A binder for this site on the polymerase beta nucleotidyltransferase domain-containing protein from Pseudomonadota faces a problem of mixed chemistry. The largely helical surface sets a tyrosine, a methionine and small alanines beside a glutamate and an arginine, so nonpolar atoms must be covered without stranding charges. All structures and binding effects here come from computation rather than experiment.

Target sequence: MPLDLRPDHLAMVMAILHRQVPDREVWAFGSRAKGGARRTSDLDLCVIGQTPLPYETAAHLRMDFSESDIPYTIDLVDWANTSPAFRRIIESERVVIKKPCG

Starting minibinder: SREIRITKKIIKVLEKQIDVLENGSSKEVKKESAKLMKELEKLLKKIGAEEPMEFLKKAREAAKDVEKNRKRLAIFFEVILDHFKFELRELQ

Predicted complex (target, then binder):
């Protein structure tokens, strides 16, 4: 399914993700991935991995998104810190937006 | 258990700190933020949480001008909070 996101916003998101988490797979989920999003809907992102993001990386991601010109909230979820039940929801809705570099 | 009890206290202190940073008056932030930071440090030492302790050093630097850095501080504490919410689920 196509991700419901303006191309210029996606470019900003991708630039931040490539800078901060080049080695992680990232999924979009929620309304922008599954349908039903409004212009002001959050963008829900999940950073994939078996270990939690380092604290500094997690903080830098949040700060970079906060400082961007994107007018809605970017909700960042760390896969390693999610419940099995929530993981099943994320998996059912996912759009892979970034693969690891290399 | 002792670890569960301390982890719950850490979560409560973090939630209160974030609330003060997001919703508190200038006076409330200056007074309460430093107190809550000291309490958090004490609790982290009790469980030997080295990575959060090292990260907290960055929060202490930002806390030198808490008014300027309210948003940055809230983000630092949210990162730590997410970690301990996960840890609590694992302990139970």
């Amino acid at each position: 399914m196509p991700l419901d996101l303006r191309p210029d916003h996606l470019a900003m998101v991708m630039a931040i993700l490539h800078r901060q988490v080049p080695d992680r797979e990232v999924w979009a989920f929620g309304s922008r991935a599954k349908g039903g999003a409004r212009r002001t809907s959050d963008l829900d992102l999940c950073v994939i991995g078996q270990t939690p993001l380092p604290y500094e990386t997690a903080a830098h991601l949040r700060m970079d998104f906060s400082e961007s010109d994107i007018p809605y909230t970017i909700d960042l979820v760390d896969w390693a810190n999610t419940s099995p039940a929530f993981r099943r929801i994320i998996e059912s809705e996912r759009v892979v937006i970034k693969k690891p570099c290399g | 258990s002792r670890e569960i009890r301390i982890t719950k206290k850490i979560i409560k202190v973090l939630e209160k700190q974030i609330d003060v940073l997001e919703n508190g008056s200038s006076k409330e932030v200056k007074k309460e933020s430093a107190k809550l930071m000291k309490e958090l440090e004490k609790l982290l030492k009790k469980i030997g949480a080295e990575e959060p302790m090292e990260f907290l050093k960055k929060a202490r630097e930002a806390a030198k001008d808490v008014e300027k850095n309210r948003k940055r501080l809230a983000i630092f504490f949210e990162v730590i909070l997410d970690h301990f919410k996960f840890e609590l689920r694992e302990l139970q």

The binder meets the target with its third and fourth helices. Each round mutates the parent sequence, meaning the best binder so far, and mutations are carried forward only when they improve on it.

Round 1 combines K71A and D82F. Binder K71 hydrogen-bonds to target S66, and D82 forms a salt bridge with target R62. The pair is computed to be strongly unfavorable, and no reliable binding mode emerges. Losing these polar partners may be responsible, but the mutations cannot be judged separately.

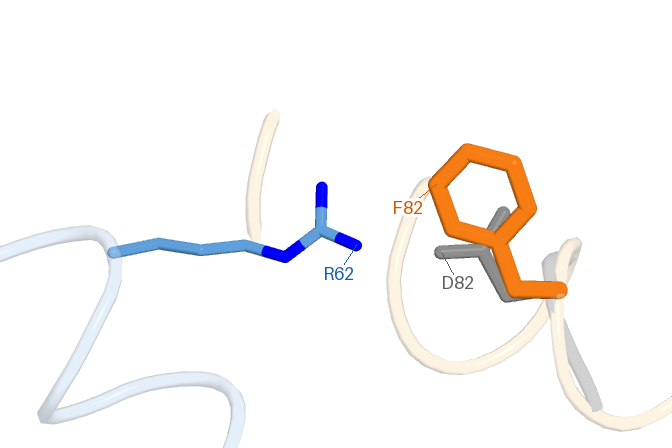
D82F near target R62, laid onto the parent's pose, with the old side chain gray, the new one orange and target residues blue. Each close-up shows one of several predicted models, with close polar atoms joined by dashes; the discussion ignores those that don't recur across predictions.

Round 2 makes E51D, shortening an acidic side chain that rests against target Y55. The predicted effect is neutral, and the parent sequence stays. The aspartate only grazes that tyrosine and binder I80 loses contact with it, suggesting that these contacts have some slack.

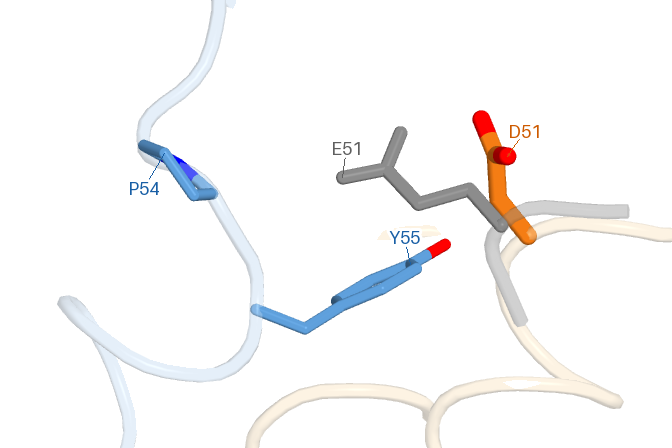
E51D beside target P54 and Y55.

Round 3 pairs F55V with V79L. Binder F55 covers target Y55, E56 and A59, while V79 sits against target Y55, A58 and A59. The variant is a much poorer predicted binder and cannot be placed with confidence. Shrinking one side chain while enlarging its neighbor may spoil the fit, even though both remain hydrophobic.

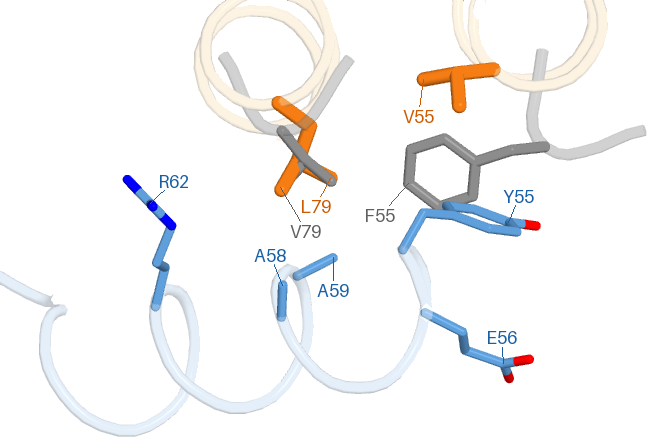
V79L and F55V with target Y55, E56, A58, A59 and R62.

Round 4 tests F55Y, adding a hydroxyl to the binder ring that lies against target Y55, E56 and A59. This is expected to hurt. The new ring keeps only target Y55, and binder R89 loses its hydrogen bond to the backbone of target N81. The hydroxyl needs room and a polar partner, and it may find neither here.

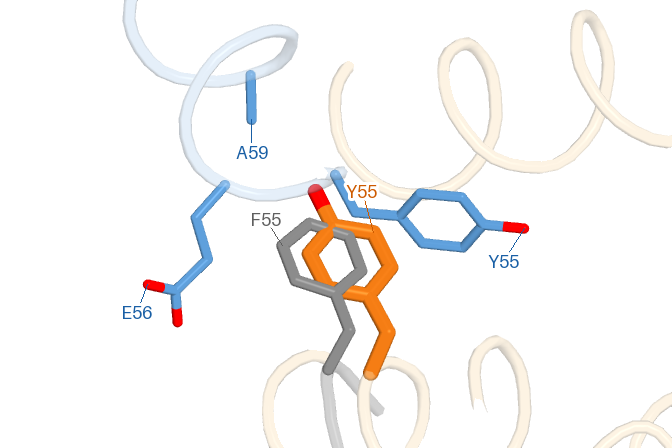
Binder F55Y against target Y55, E56 and A59.

In round 5, E51R reverses a charge next to target Y55, and F76I replaces a ring touching target A59 and M63. Together they are predicted to destabilize the complex severely. With no dependable structure to inspect, either the charge or the altered packing could be the cause.

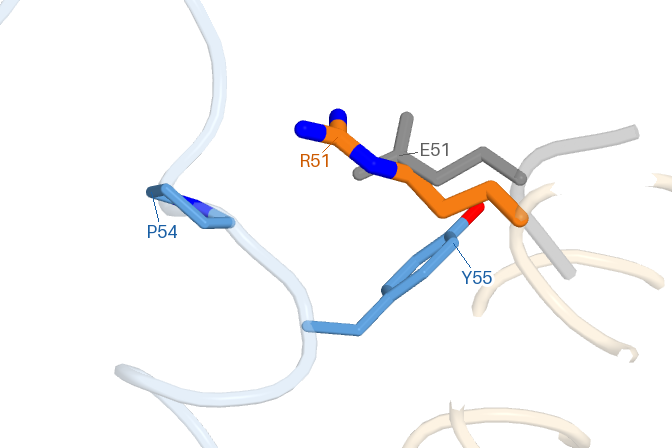
E51R near target P54 and Y55.

Round 6 introduces P52V, K71N and D82Q, at binder positions that contact target Y55, S66 and R62, respectively. The predicted effect is strongly negative, and the binder's placement becomes uncertain. Glutamine cannot supply the charge for a salt bridge, though that is only one possible explanation.

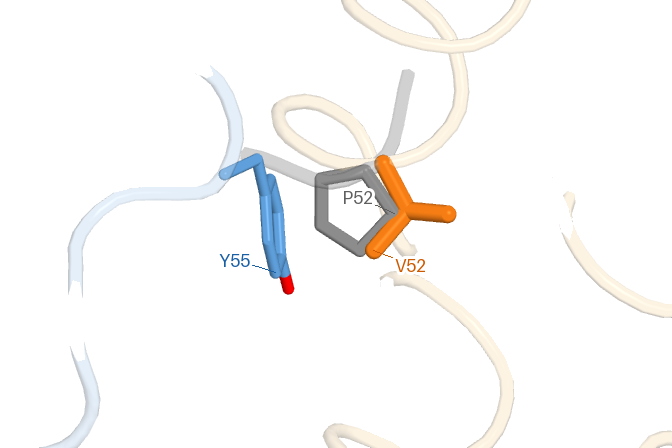
Binder P52V next to target Y55.

Round 7 brings V29I, I75F and F77L. Of the original residues, only I75 steadily touches the target, at A59, R62 and M63. The combination is expected to hurt badly, and it yields no convincing complex. A phenyl ring may be too bulky at binder position 75, or the other mutations may disturb the binder's own packing.

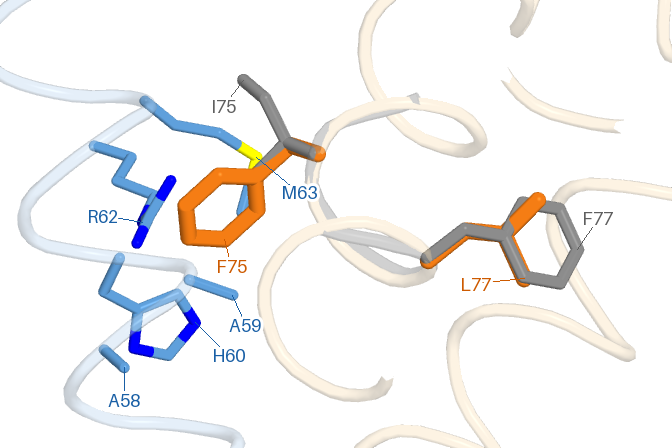
I75F and F77L laid onto the parent's pose, near target A59, R62 and M63.

Round 8 uses D82E to lengthen the acid paired with target R62. Predicted binding is essentially unchanged, so aspartate stays. The glutamate makes only glancing contact with the arginine, which suggests that this particular salt bridge is dispensable.

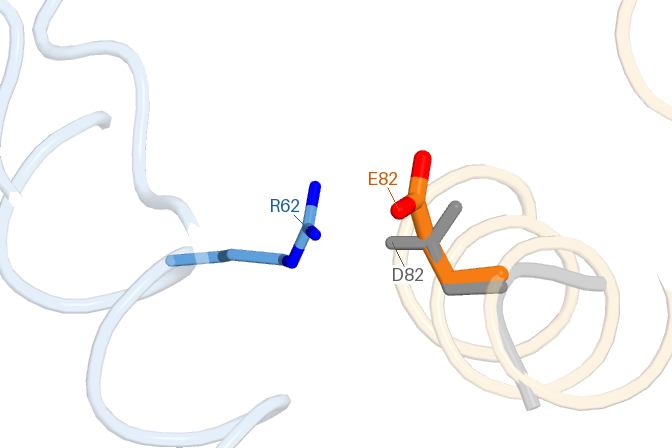
D82E alongside target R62.

Round 9 joins P52V and F55W. Both original residues lean on target Y55, and the phenylalanine also reaches target E56 and A59. The result is computed to be highly unfavorable, with no trustworthy geometry. A branched valine and a larger ring could crowd the target tyrosine.

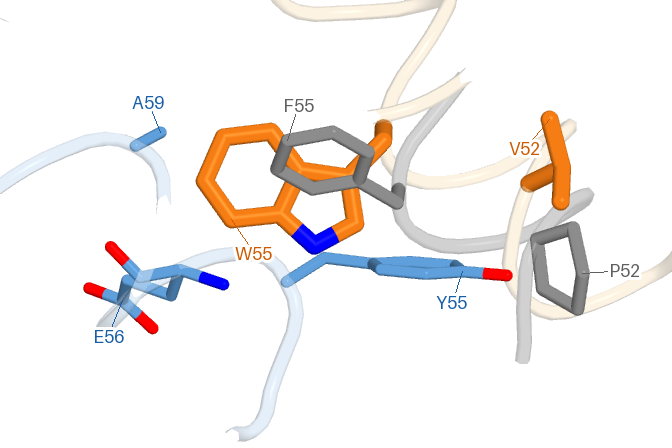
Binder F55W and P52V around target Y55, E56 and A59.

Round 10 makes V79F and H83I. The valine contacts target Y55, A58 and A59, and the histidine both touches and hydrogen-bonds to target Y55. This variant is a far poorer predicted binder, without a well-defined docking position. Phenylalanine may not fit where the helices approach closely, and isoleucine cannot replace the hydrogen bond.

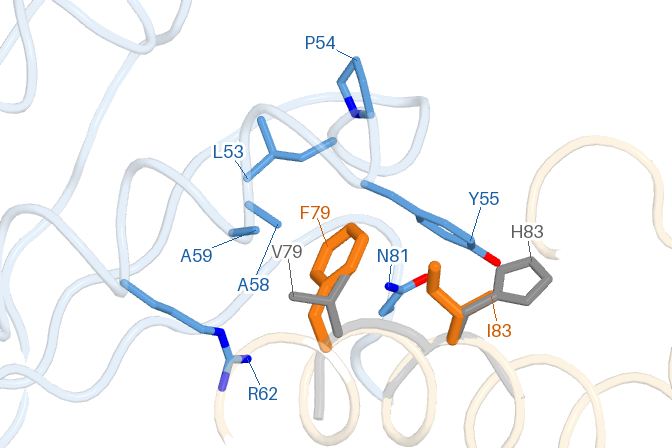
V79F and H83I laid onto the parent's pose, facing target Y55, A58, A59 and nearby residues.

Round 11 trims a carbon with I75V, where isoleucine lies across target A59, R62 and M63. The mutation is predicted to destabilize the complex. Valine reaches the same target residues, but binder F55 loses contact with target A59. The smaller side chain probably fills the space less well: keeping the same neighbors does not guarantee the same fit.

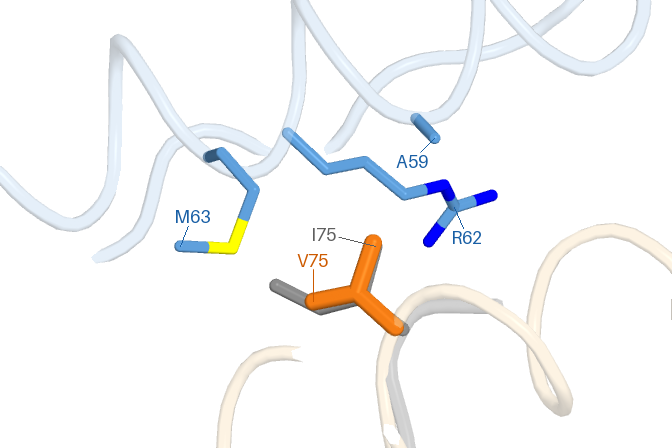
I75V against target A59, R62 and M63.

Round 12 combines I75M, D82N and F86I. The isoleucine meets target A59, R62 and M63, the aspartate pairs with target R62, and the phenylalanine rests on target N81. The predicted effect is sharply negative. No credible arrangement is found, so the effects of changed shape and lost charge remain entangled.

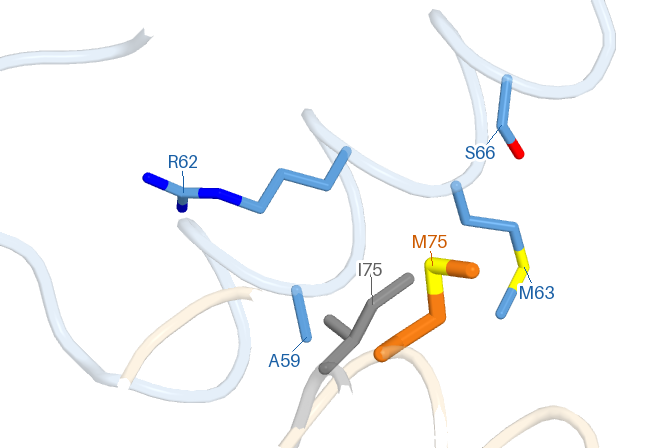
I75M among target A59, R62, M63 and S66.

Round 13 removes charges with E51L and K71Q, whose original side chains touch target Y55 and hydrogen-bond to target S66, respectively. The pair is expected to hurt greatly, and the modelled complex is too uncertain to explain why. Binder K71 has changed only alongside other residues, so its own importance is unresolved.

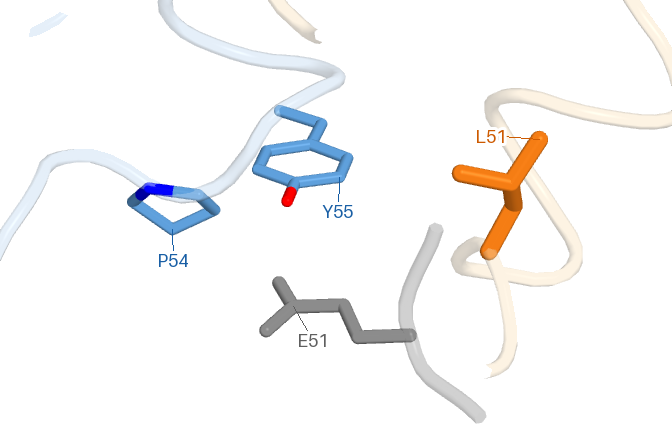
E51L laid onto the parent's pose, beside target P54 and Y55.

Round 14 tests H83R, replacing the histidine that lies against target Y55 and hydrogen-bonds to it. The mutation is computed to be strongly favorable, and the variant becomes the parent sequence. Arginine gives up that hydrogen bond but still touches the tyrosine, and it now contacts target P52 and hydrogen-bonds to the backbone of target L53. Its length likely lets it cover the ring while delivering a donor to a carbonyl in the adjoining loop.

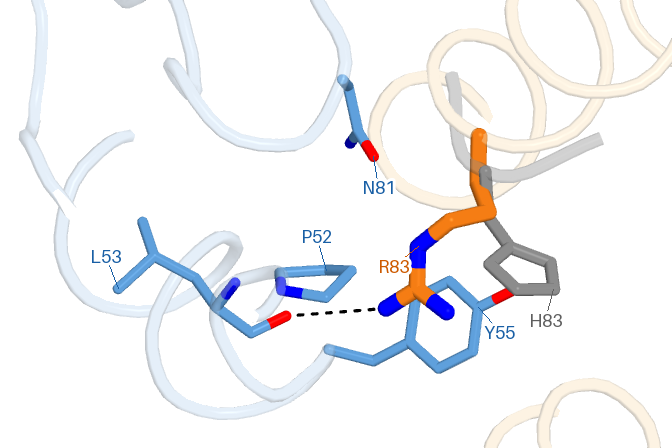
H83R with target P52, L53, Y55 and N81.

Round 15 makes P52Y in the new parent, at the binder proline that abuts target Y55. This is predicted to destabilize the complex greatly. The introduced tyrosine finds no lasting target contact, binder E51 leaves target Y55, and binder F55 leaves target E56, although its backbone gains a hydrogen bond to target Y55. The large ring seems to disrupt a spot suited to a compact residue.

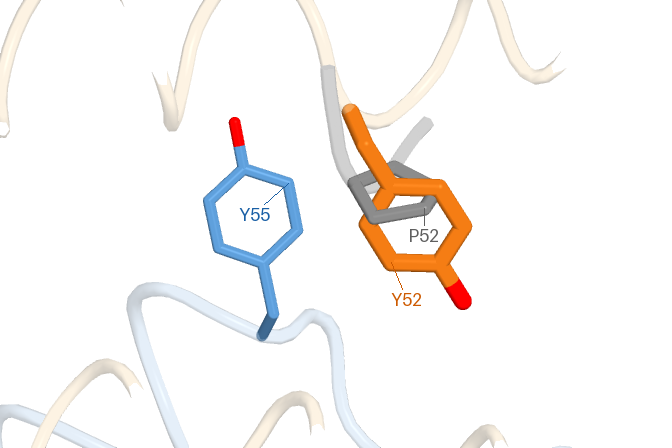
Binder P52Y near target Y55.

Round 16 pairs P52A with F86H, where the binder's proline touches target Y55 and its phenylalanine touches target N81. The variant is a better predicted binder, and both mutations enter the parent sequence. Each new residue keeps its predecessor's partner, while binder D82 trades its salt bridge with target R62 for packing and a hydrogen bond with target N81. Alanine may suit the helix and histidine the polar surroundings, but neither can be credited alone.

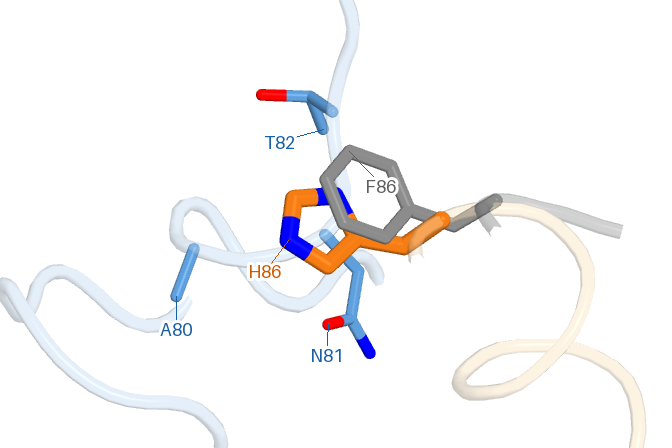
F86H beside target A80, N81 and T82.

Round 17 introduces K58L, F76M and H86A. The lysine touches and forms a salt bridge with target E56, the phenylalanine contacts target A59 and M63, and the histidine rests on target N81. The predicted effect is positive, and all three are carried forward. Leucine still meets target E56, methionine only brushes target A59, and alanine remains against target N81. Binder D82 returns from target N81 to its salt bridge with target R62, and R89 gains a hydrogen bond to the backbone of target T82. Less bulk may let the fourth helix settle against the target, though the individual contributions are unknown.

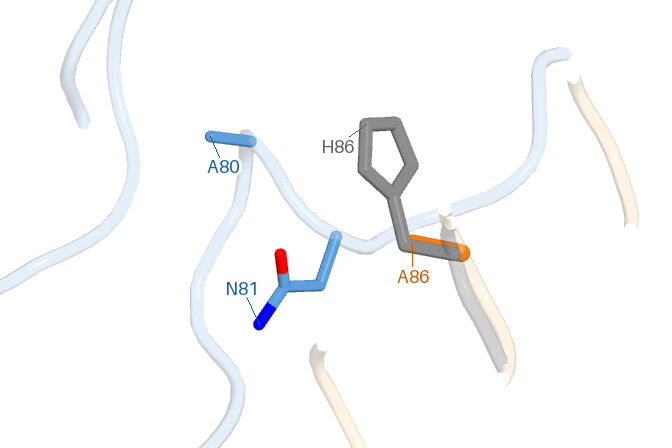
H86A next to target A80 and N81.

Round 18 makes L58H and R83W. The leucine contacts target E56, while the arginine lies against target P52 and Y55 and bonds to the backbone of target L53. The pair is computed to be very unfavorable, leaving no reliable binding mode. A rigid indole probably cannot reproduce arginine's reach, although the histidine may also contribute.

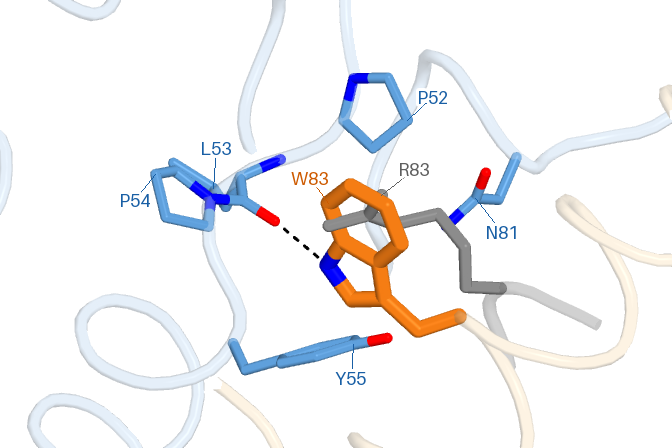
R83W with target P52, L53, P54, Y55 and N81.

Round 19 tests E28K and V66I, at binder positions with no persistent target contact. The predicted effect is neutral, and the parent sequence is retained. Neither replacement engages the target, which probably explains the lack of change.

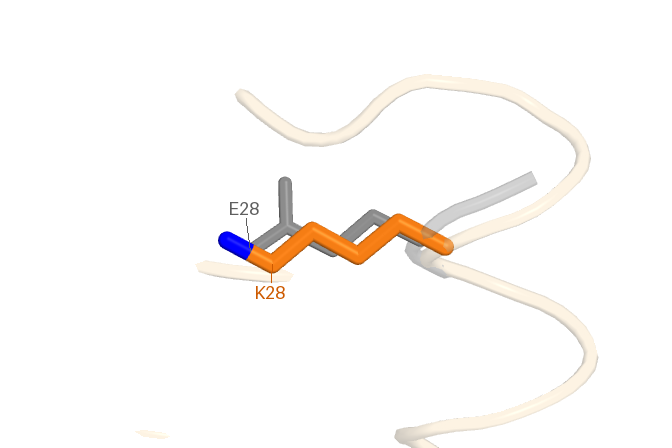
Binder E28K, with no target residue close enough to draw.

The best design overall comes from round 17 and differs from the start by P52A, K58L, F76M, H83R and F86A. It is a far better predicted binder than the starting sequence, with a confidently modelled interface.

Final sequence: SREIRITKKIIKVLEKQIDVLENGSSKEVKKESAKLMKELEKLLKKIGAEEAMEFLKLAREAAKDVEKNRKRLAIMFEVILDRFKAELRELQ

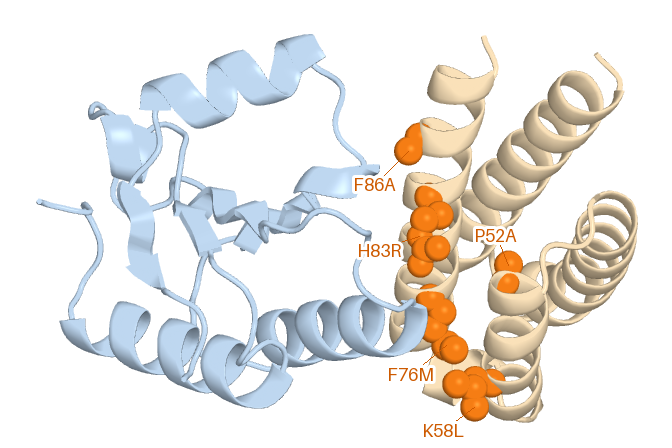
The whole final complex, with the target pale blue, the binder pale orange and side chains that differ from the start as orange spheres.

The predictions favor a binder that surrounds target Y55 and fits closely over target A58, A59 and M63. Binder F55, I75 and V79 form the nonpolar center, supported by E51, A52 and I80 at the tyrosine and R72 at the methionine. On the binder, phenylalanine is preferred to tyrosine at 55, isoleucine to valine at 75, and a compact alanine or proline to tyrosine at 52.

Around that center, the predictions favor long hydrogen-bond donors that reach the target's backbone. Binder R83, bonding to target L53, gives the clearest individual gain, and R89 plays a similar role at target N81 and T82. The binder acids E78 and D82 complement target R62, while leucine at 58, methionine at 76 and alanine at 86 are favored as a set. The changes to avoid are extra bulk beside target Y55 and trimming of the nonpolar center. New large rings at binder positions 75, 79 and 83 also appear risky, although that evidence comes only from combined mutations.